Designing a minibinder for an Aliarcobacter DUF4376 domain-containing protein

Target sequence: MIVYRYDTQTKEFIQELEINEAYGSNLPLTTTVKPLAKKEGFAVCFNGTKWEYIEDFRNTVVYLKEDKQESKVDYLGKIKDEHTLLIPNQFDKWNEVSKSWVEDDTLKKEYEKSLIPKTITLRQARLYLLSIGLLDNLENIISQNRAYQIEWEYANSIERESPLVKILGQTLNLNDTAIDNMFMEASKI

Starting binder sequence: RRRRRRREEEEEEEEEEEEEEERRRWFMQFLMLMFLIVAEAKKGGNKELAKKAMKLLAEFLKANQ

In silico complex, binder last:
Amino acid sequence: MIVYRYDTQTKEFIQELEINEAYGSNLPLTTTVKPLAKKEGFAVCFNGTKWEYIEDFRNTVVYLKEDKQESKVDYLGKIKDEHTLLIPNQFDKWNEVSKSWVEDDTLKKEYEKSLIPKTITLRQARLYLLSIGLLDNLENIISQNRAYQIEWEYANSIERESPLVKILGQTLNLNDTAIDNMFMEASKI
Amino acid sequence: RRRRRRREEEEEEEEEEEEEEERRRWFMQFLMLMFLIVAEAKKGGNKELAKKAMKLLAEFLKANQ
């Protein structure tokens, strides 16, 4: 006689067996009911009476809605509500209303701010001014005073968060983006 | 008495020198920042910023002659 064996845990169809009829009804984890045909995206599982199609996402990559952590599905059935198949981008946060990843402007701005140099060195400043043709003008002003020449030789870096940068930004109506761009450009030298 | 007076004068002179050094450092940072702002404005084609920055620089230099 022909019987159909299924898995202990998942009840998923494993194999067809031919057995002695004397053992037919006593062989555990088998049925005489013929399984459904294979169907892409589904496992064929026995419910105790008949075979059913159960959604099969095993080995599919999913993302945790909370923190975007990647994992692979290792169970049968629908994907758990805490995960999604949708691939997130770097600054995405999950939005339950739209059921989608939505770019979080705050996270993006915080990241972009973190890339801005906190300081530029005197060497960087000099090379940047040289590249634009302003270094000679600055050094001519400095040469008018011996003490300024000495300070120029030992000058420190310029801090992005210094009070002087803040005051000049306000005076010249420069927003943080313009000042950040200045520090980024000077630091590339 | 005279030694004490002289020592107090030396301490006052040291304090004035430290204050003058701080003002010179501030002035050098100011100049460098102003020139960096002018450079960025010129590179980006921001004529309004370049005009404002050059005007402020000129006014500051005149006041510090």
């Amino acid at each position: 006689m022909i019987v159909y064996r299924y898995d202990t845990q998942t009840k998923e169809f494993i194999q067809e067996l031919e057995i002695n009829e004397a053992y037919g009804s006593n062989l555990p984890l088998t049925t005489t009911v013929k399984p459904l045909a294979k169907k892409e995206g589904f496992a064929v599982c026995f419910n105790g009476t008949k075979w059913e199609y159960i959604e099969d996402f095993r080995n599919t990559v999913v993302y945790l809605k909370e923190d975007k952590q990647e994992s692979k599905v290792d169970y049968l059935g629908k994907i758990k509500d805490e995960h999604t198949l949708l691939i997130p981008n770097q600054f995405d946060k999950w939005n339950e209303v739209s059921k989608s990843w939505v770019e979080d402007d705050t996270l993006k701005k915080e990241y972009e701010k973190s890339l801005i140099p906190k300081t530029i060195t005197l060497r960087q400043a000099r090379l940047y001014l040289l590249s634009i043709g302003l270094l000679d003008n600055l050094e001519n002003i400095i040469s008018q005073n011996r003490a300024y020449q000495i300070e120029w030789e030992y000058a420190n870096s310029i801090e992005r968060e210094s009070p002087l940068v803040k005051i000049l930004g306000q005076t010249l109506n420069l927003n943080d983006t313009a000042i950040d761009n200045m520090f980024m450009e000077a630091s590339k030298i | 008495r005279r030694r004490r007076r002289r020592r107090e004068e030396e301490e006052e002179e040291e304090e004035e020198e430290e204050e003058e050094e701080e003002r010179r450092r501030w002035f050098m940072q100011f100049l460098m920042l102003m020139f960096l702002i002018v450079a960025e404005a010129k590179k980006g084609g921001n004529k309004e910023l370049a005009k404002k920055a050059m005007k402020l620089l000129a006014e500051f230099l005149k006041a510090n002659q």

All structures and outcomes described here are computed, not measured in the lab.

1. What does A53Y do to the starting binder, our first template? Result: The substitution is predicted to be deleterious. Ala53, on the binder's second helix, only grazes target Leu172, and with tyrosine there the mutant cannot be placed reliably on the target. The much larger ring may not fit.

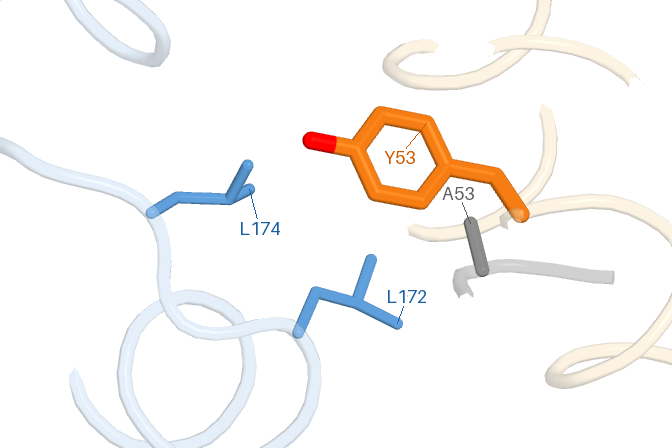
A53Y near target Leu172 and Leu174, with the old side chain gray, the new one orange and target residues blue. In every panel, a dashed line is a polar contact in that particular model; the discussion ignores those that don't recur across predictions.

2. How does the binder respond to R24M, R25Q and L31N in its first helix? Result: Predicted affinity decreases sharply, and no dependable binding mode remains. In the template, Arg24 lies against target Ala147 and Tyr148 and forms a salt bridge with Glu151, which Arg25 brushes. Leu31 meets target Leu138 and Ile141. Losing positive charge or putting a polar amide on a greasy patch could each be costly.

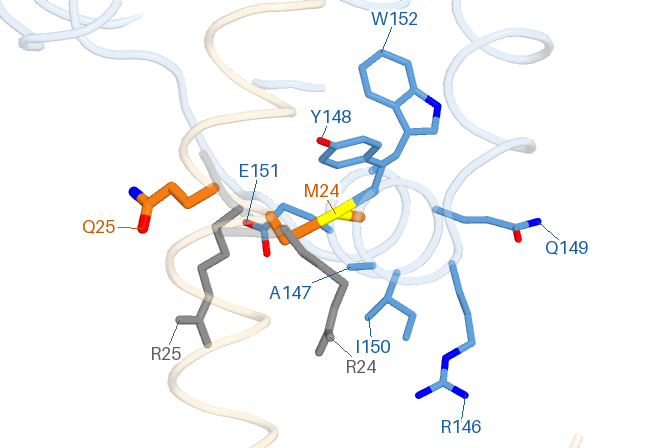
R24M and R25Q beside the target stretch from Arg146 to Trp152.

3. What happens with E21D and A39F together? Result: The modelled interaction gets much weaker, leaving the binder's position uncertain. Glu21 hardly reaches target Glu151, while Ala39 nestles against target Tyr128 and Ile132. Crowding by phenylalanine is the likelier cause, though this pair does not isolate it.

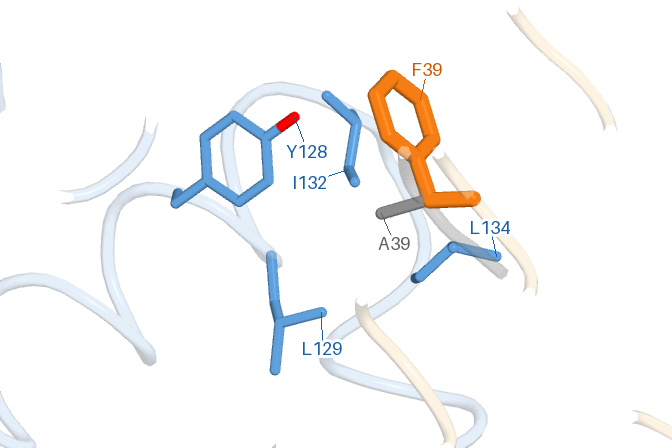
A39F among target Tyr128, Leu129, Ile132 and Leu134.

4. What about pairing E21K with F30I? Result: This mutant is predicted to bind far more weakly and has no well-defined docking position. Lysine reverses a charge at the fringe of the interface, while isoleucine replaces a ring that rests on target Leu164 and Leu168. A shorter, branched side chain may cover those leucines poorly, but either substitution could contribute.

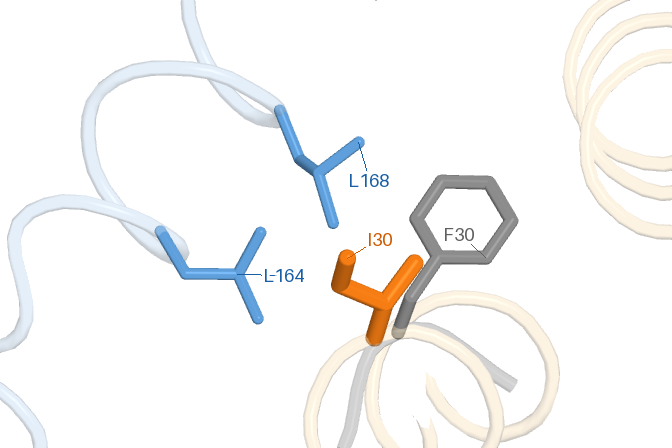
F30I next to target Leu164 and Leu168.

5. What is the effect of F30L alone? Result: It is predicted to be strongly deleterious. Phe30's contacts with target Leu164 and Leu168 give way to an unresolved interface. Since leucine is also hydrophobic, the position probably depends on reach or shape as well as greasiness.

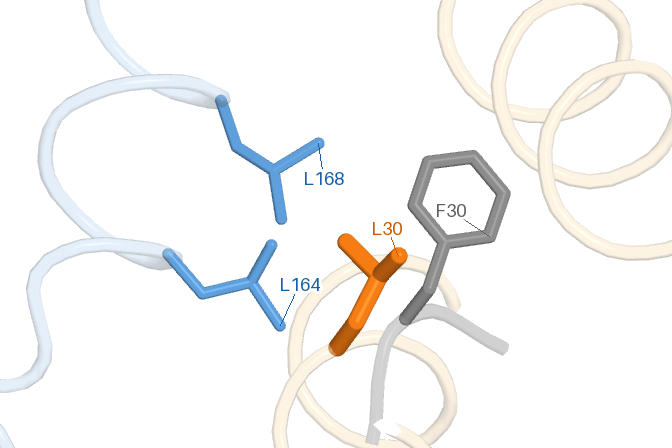
F30L with target Leu164 and Leu168.

6. How does A39E fare? Result: Predicted affinity drops steeply, and no convincing complex forms. Glutamate puts a longer, charged side chain where alanine's methyl group meets target Tyr128 and Ile132. Together with the mutant carrying A39F, this suggests a snug site with little spare room.

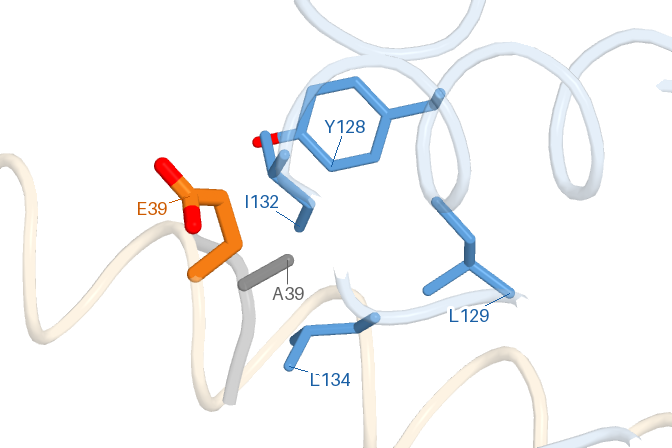
A39E surrounded by target Tyr128, Leu129, Ile132 and Leu134.

7. What does F35Q change? Result: The modelled interaction becomes far weaker, with no trustworthy placement of the binder. Phe35 sits among target Leu129, Asn137, Leu138 and Ile141. Glutamine offers less nonpolar surface and an amide that is costly to bury, so it likely removes a central anchor.

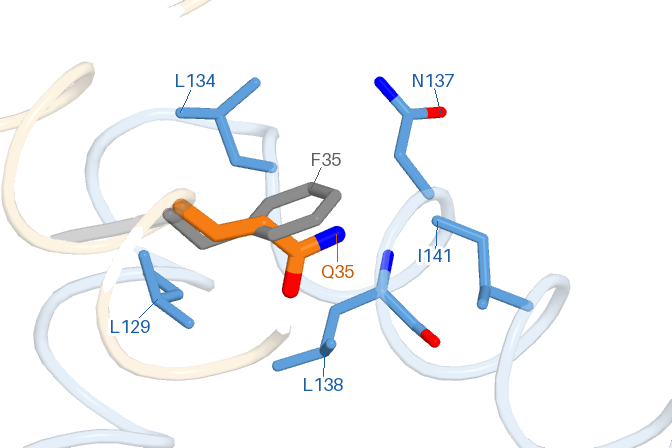
F35Q, with the mutant overlaid on the template's pose, near target Leu129, Leu134, Asn137, Leu138 and Ile141.

8. What comes of combining Q29F, F30L and L31Y? Result: The mutant is predicted to bind much more weakly, and its contacts cannot be assigned. In the template, Gln29 skims target Ser157 and Leu164, Phe30 covers Leu164 and Leu168, and Leu31 touches Leu138 and Ile141. F30L alone already causes a large predicted loss, so we learn little about the new rings, except that they do not rescue it.

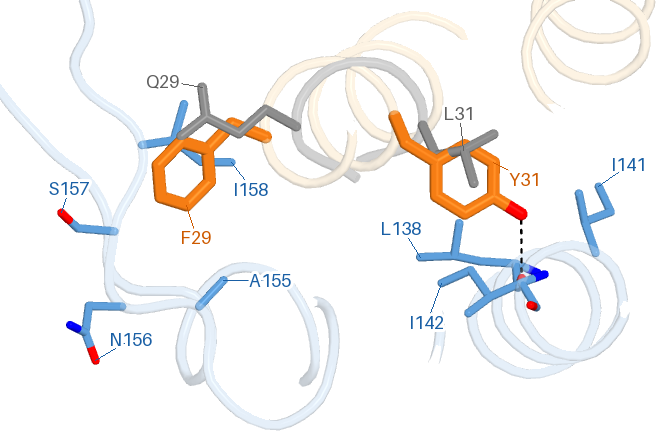
Q29F and L31Y near target Leu138, Ile141, Ile142 and Ala155 to Ile158.

9. Where do E21Q and I37K lead? Result: Predicted affinity decreases greatly, and the binder finds no settled position. Glu21 is peripheral, whereas Ile37 fits among target Leu168, Leu172, Leu174 and Met182. Lysine's charge in that hydrophobic cluster is the more plausible culprit.

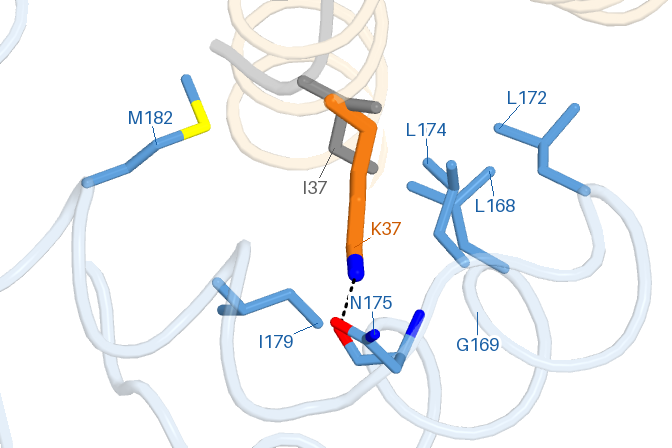
I37K facing target Leu168, Leu172, Leu174 and Met182.

10. What does K43R do? Result: It is predicted to be beneficial. Lys43 forms a salt bridge with target Glu185; arginine keeps it and also lies more closely against that residue, perhaps thanks to its broad guanidinium group. Binder Phe35 gains a contact with target Leu134 too. This mutant becomes the template.

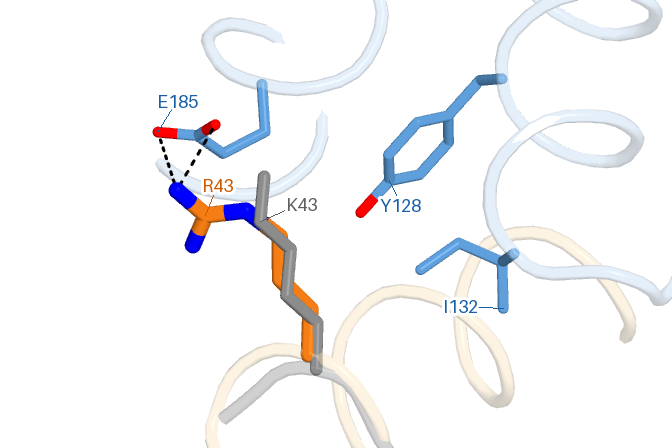
K43R with target Tyr128, Ile132 and Glu185.

11. How does L33Y affect the new template? Result: The modelled interaction gets weaker. Leu33 touches target Ile158, Leu164, Val165 and Leu168. Tyrosine gives up Leu168, reaches Ser162 and hydrogen bonds to the backbone of Glu159. Elsewhere, binder Glu40, Lys42 and Leu56 pick up contacts, but Ile37 loses target Met182 and the Arg43 salt bridge disappears. The larger ring may shift the helix at a cost that outweighs the gains, and the template keeps leucine.

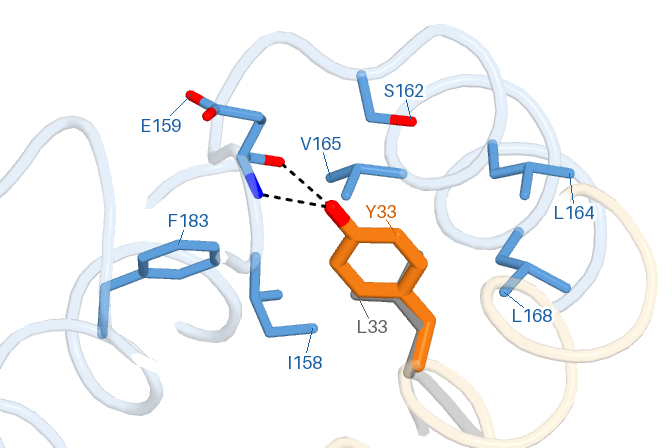
L33Y near target Ile158, Glu159, Ser162, Leu164, Val165 and Leu168.

12. What follows from F30M with E40F? Result: This mutant is predicted to bind much more tightly. Met30 preserves the contacts with target Leu164 and Leu168, possibly because its flexible chain reaches where leucine does not. Glu40 hydrogen bonds to target Tyr128 and touches Met182; Phe40 trades that bond for broad contact with Tyr128, Ala178, Asn181, Met182 and Glu185. Binder Lys42 and Arg43 now meet target Ile132, and Arg43 hydrogen bonds to Ser131, while binder Met34, Leu36 and Arg43 each shed some packing. The surface covered by Phe40 is an appealing explanation, but neither substitution is tested alone. Both enter the template.

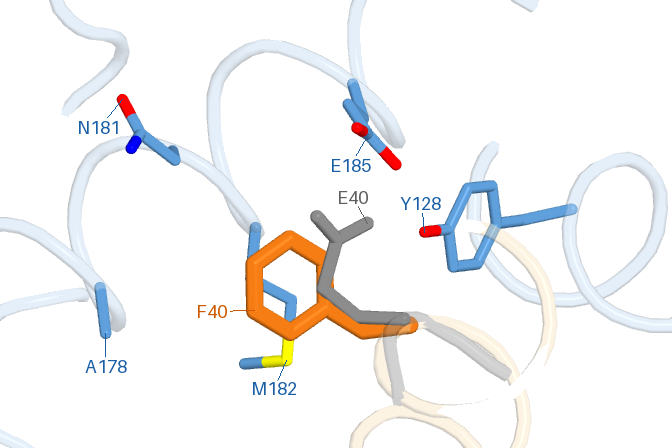
E40F among target Tyr128, Ala178, Asn181, Met182 and Glu185.

13. What is the consequence of L31P? Result: It is predicted to be severely deleterious. Leu31 leans on target Leu138 in the template, and the mutant has no credible bound arrangement. Proline lacks the backbone NH that helical hydrogen bonding needs, so it may distort the main binding helix as well as remove that contact.

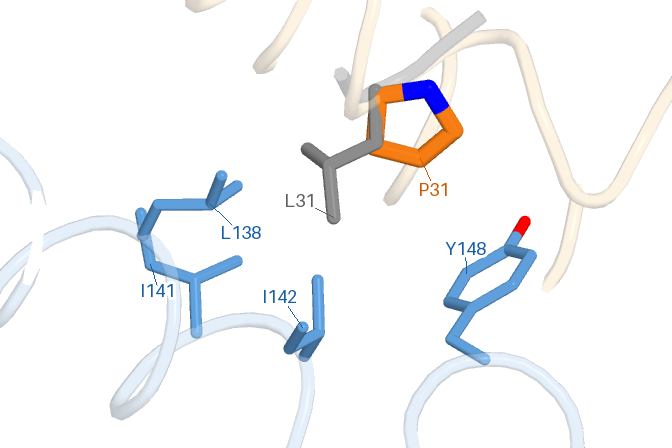
L31P near target Leu138, Ile141, Ile142 and Tyr148.

14. What does E21Q do by itself? Result: The substitution is predicted to be neutral. Neither glutamate nor glutamine makes a lasting contact with the target, and the template stays as it is. This supports I37K as the source of the loss in mutant 9, although that mutant came from an earlier template.

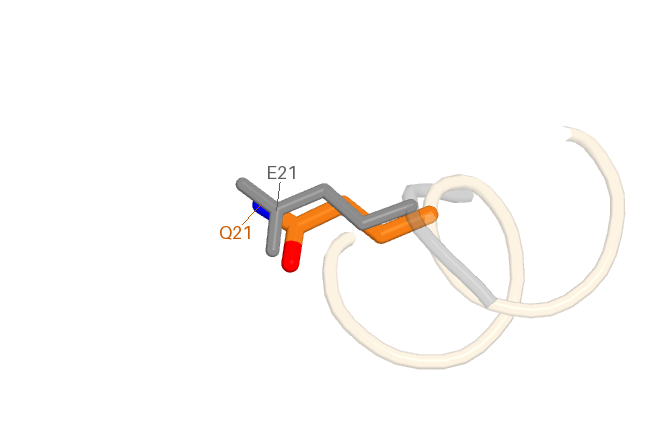
E21Q, with no target residue close enough to be drawn.

15. How do K52E and A53P play out? Result: Predicted affinity falls a long way, and the binding geometry becomes uncertain. Lys52 and Ala53 make only glancing contact with target Leu172, which hardly explains so large a loss. Proline may disrupt the second helix, though the charge reversal could also matter.

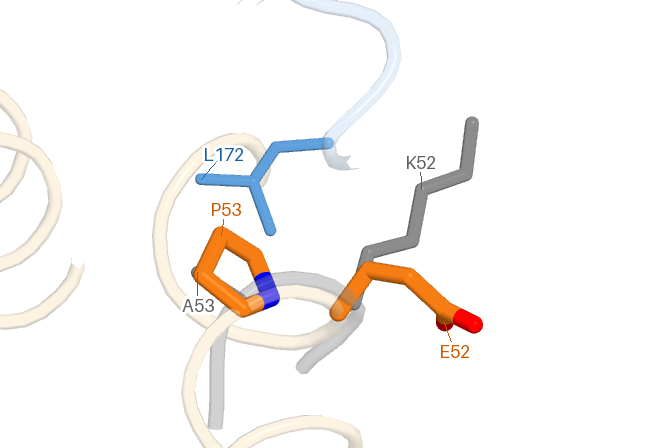
K52E and A53P beside target Leu172.

16. What happens when M32W joins F40H? Result: The mutant is predicted to bind more weakly. Trp32 keeps methionine's contacts with target Leu122, Ala125, Trp152 and Ile158 and adds Ala155. His40 hydrogen bonds to target Tyr128 but loses Ala178 and Glu185, and the Arg43 salt bridge goes too. Crowding at position 32 or a smaller, more polar ring at 40 could be responsible. Neither is kept.

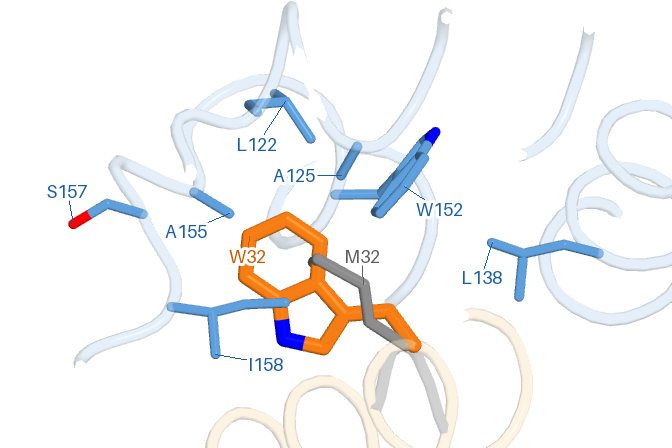
M32W near target Leu122, Ala125, Trp152, Ala155 and Ile158.

17. What do R24S, M28V and M32L do together? Result: The modelled interaction gets stronger. Ser24 keeps arginine's contact with target Tyr148 but loses Ala147. Val28 retains Ile142, Tyr148, Glu151 and Trp152 on the target, while Leu32 exchanges Leu122 for Leu138. Binder Arg25, Phe27 and Leu31 gain contacts with target Glu151, Ile141 and Ile142, respectively. More compact side chains may let the helix settle closer, though no single substitution can be credited. All three are carried forward.

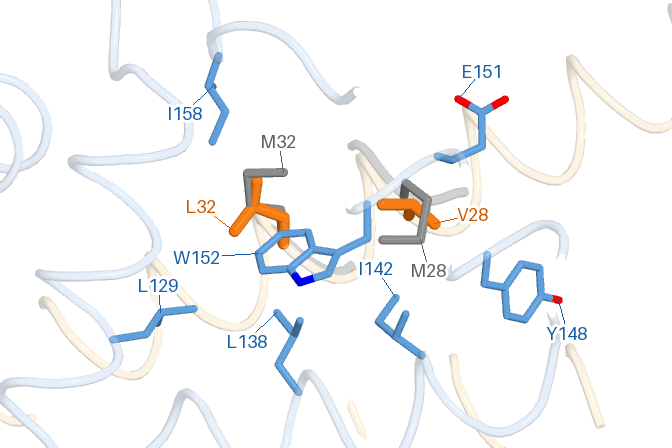
M28V and M32L among target Leu129, Leu138, Ile142, Tyr148, Glu151, Trp152 and Ile158.

This last mutant is the best design overall. It carries R24S, M28V, F30M, M32L, E40F and K43R, has a confidently modelled interface, and is predicted to bind far more tightly than the starting binder.

Final sequence: RRRRRRREEEEEEEEEEEEEEERSRWFVQMLLLMFLIVAFAKRGGNKELAKKAMKLLAEFLKANQ

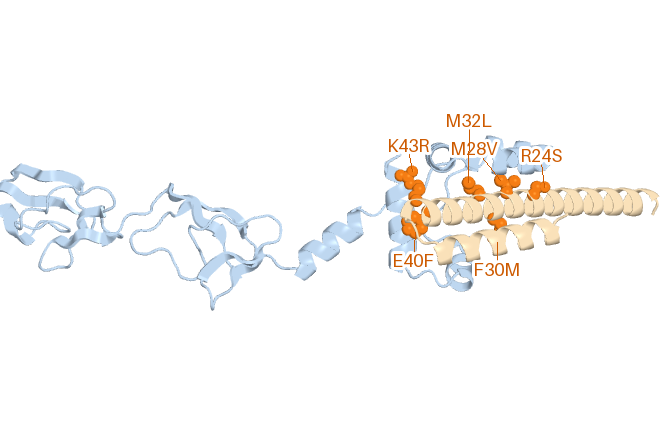
The final complex, with the target pale blue, the binder pale orange and side chains that differ from the start as orange spheres.

For this target, the predictions favor an unbroken helix with a broad hydrophobic face. On the binder, Leu31 and Phe35 cover the patch around target Leu138 and Ile141, Val28 and Leu32 meet Trp152, and Leu36 lies against Ala125, Tyr128 and Leu129. Binder Met30, Leu33 and Ile37 follow the target's nonpolar strip from Leu164 to Leu174. Shape seems to matter: the models favor methionine or phenylalanine over leucine at 30, leucine over tyrosine at 33, and small alanine at 39 and 53.

Toward the edges, the best predicted design has phenylalanine at 40, against target Asn181, Met182 and Glu185, and arginines at 25 and 43, pairing with target Glu151 and Glu185. Position 21 appears to contribute little. The predictions argue against polar or charged side chains at 35, 37 and 39, extra bulk at 33, 39 and 53, and proline within the binder's helices.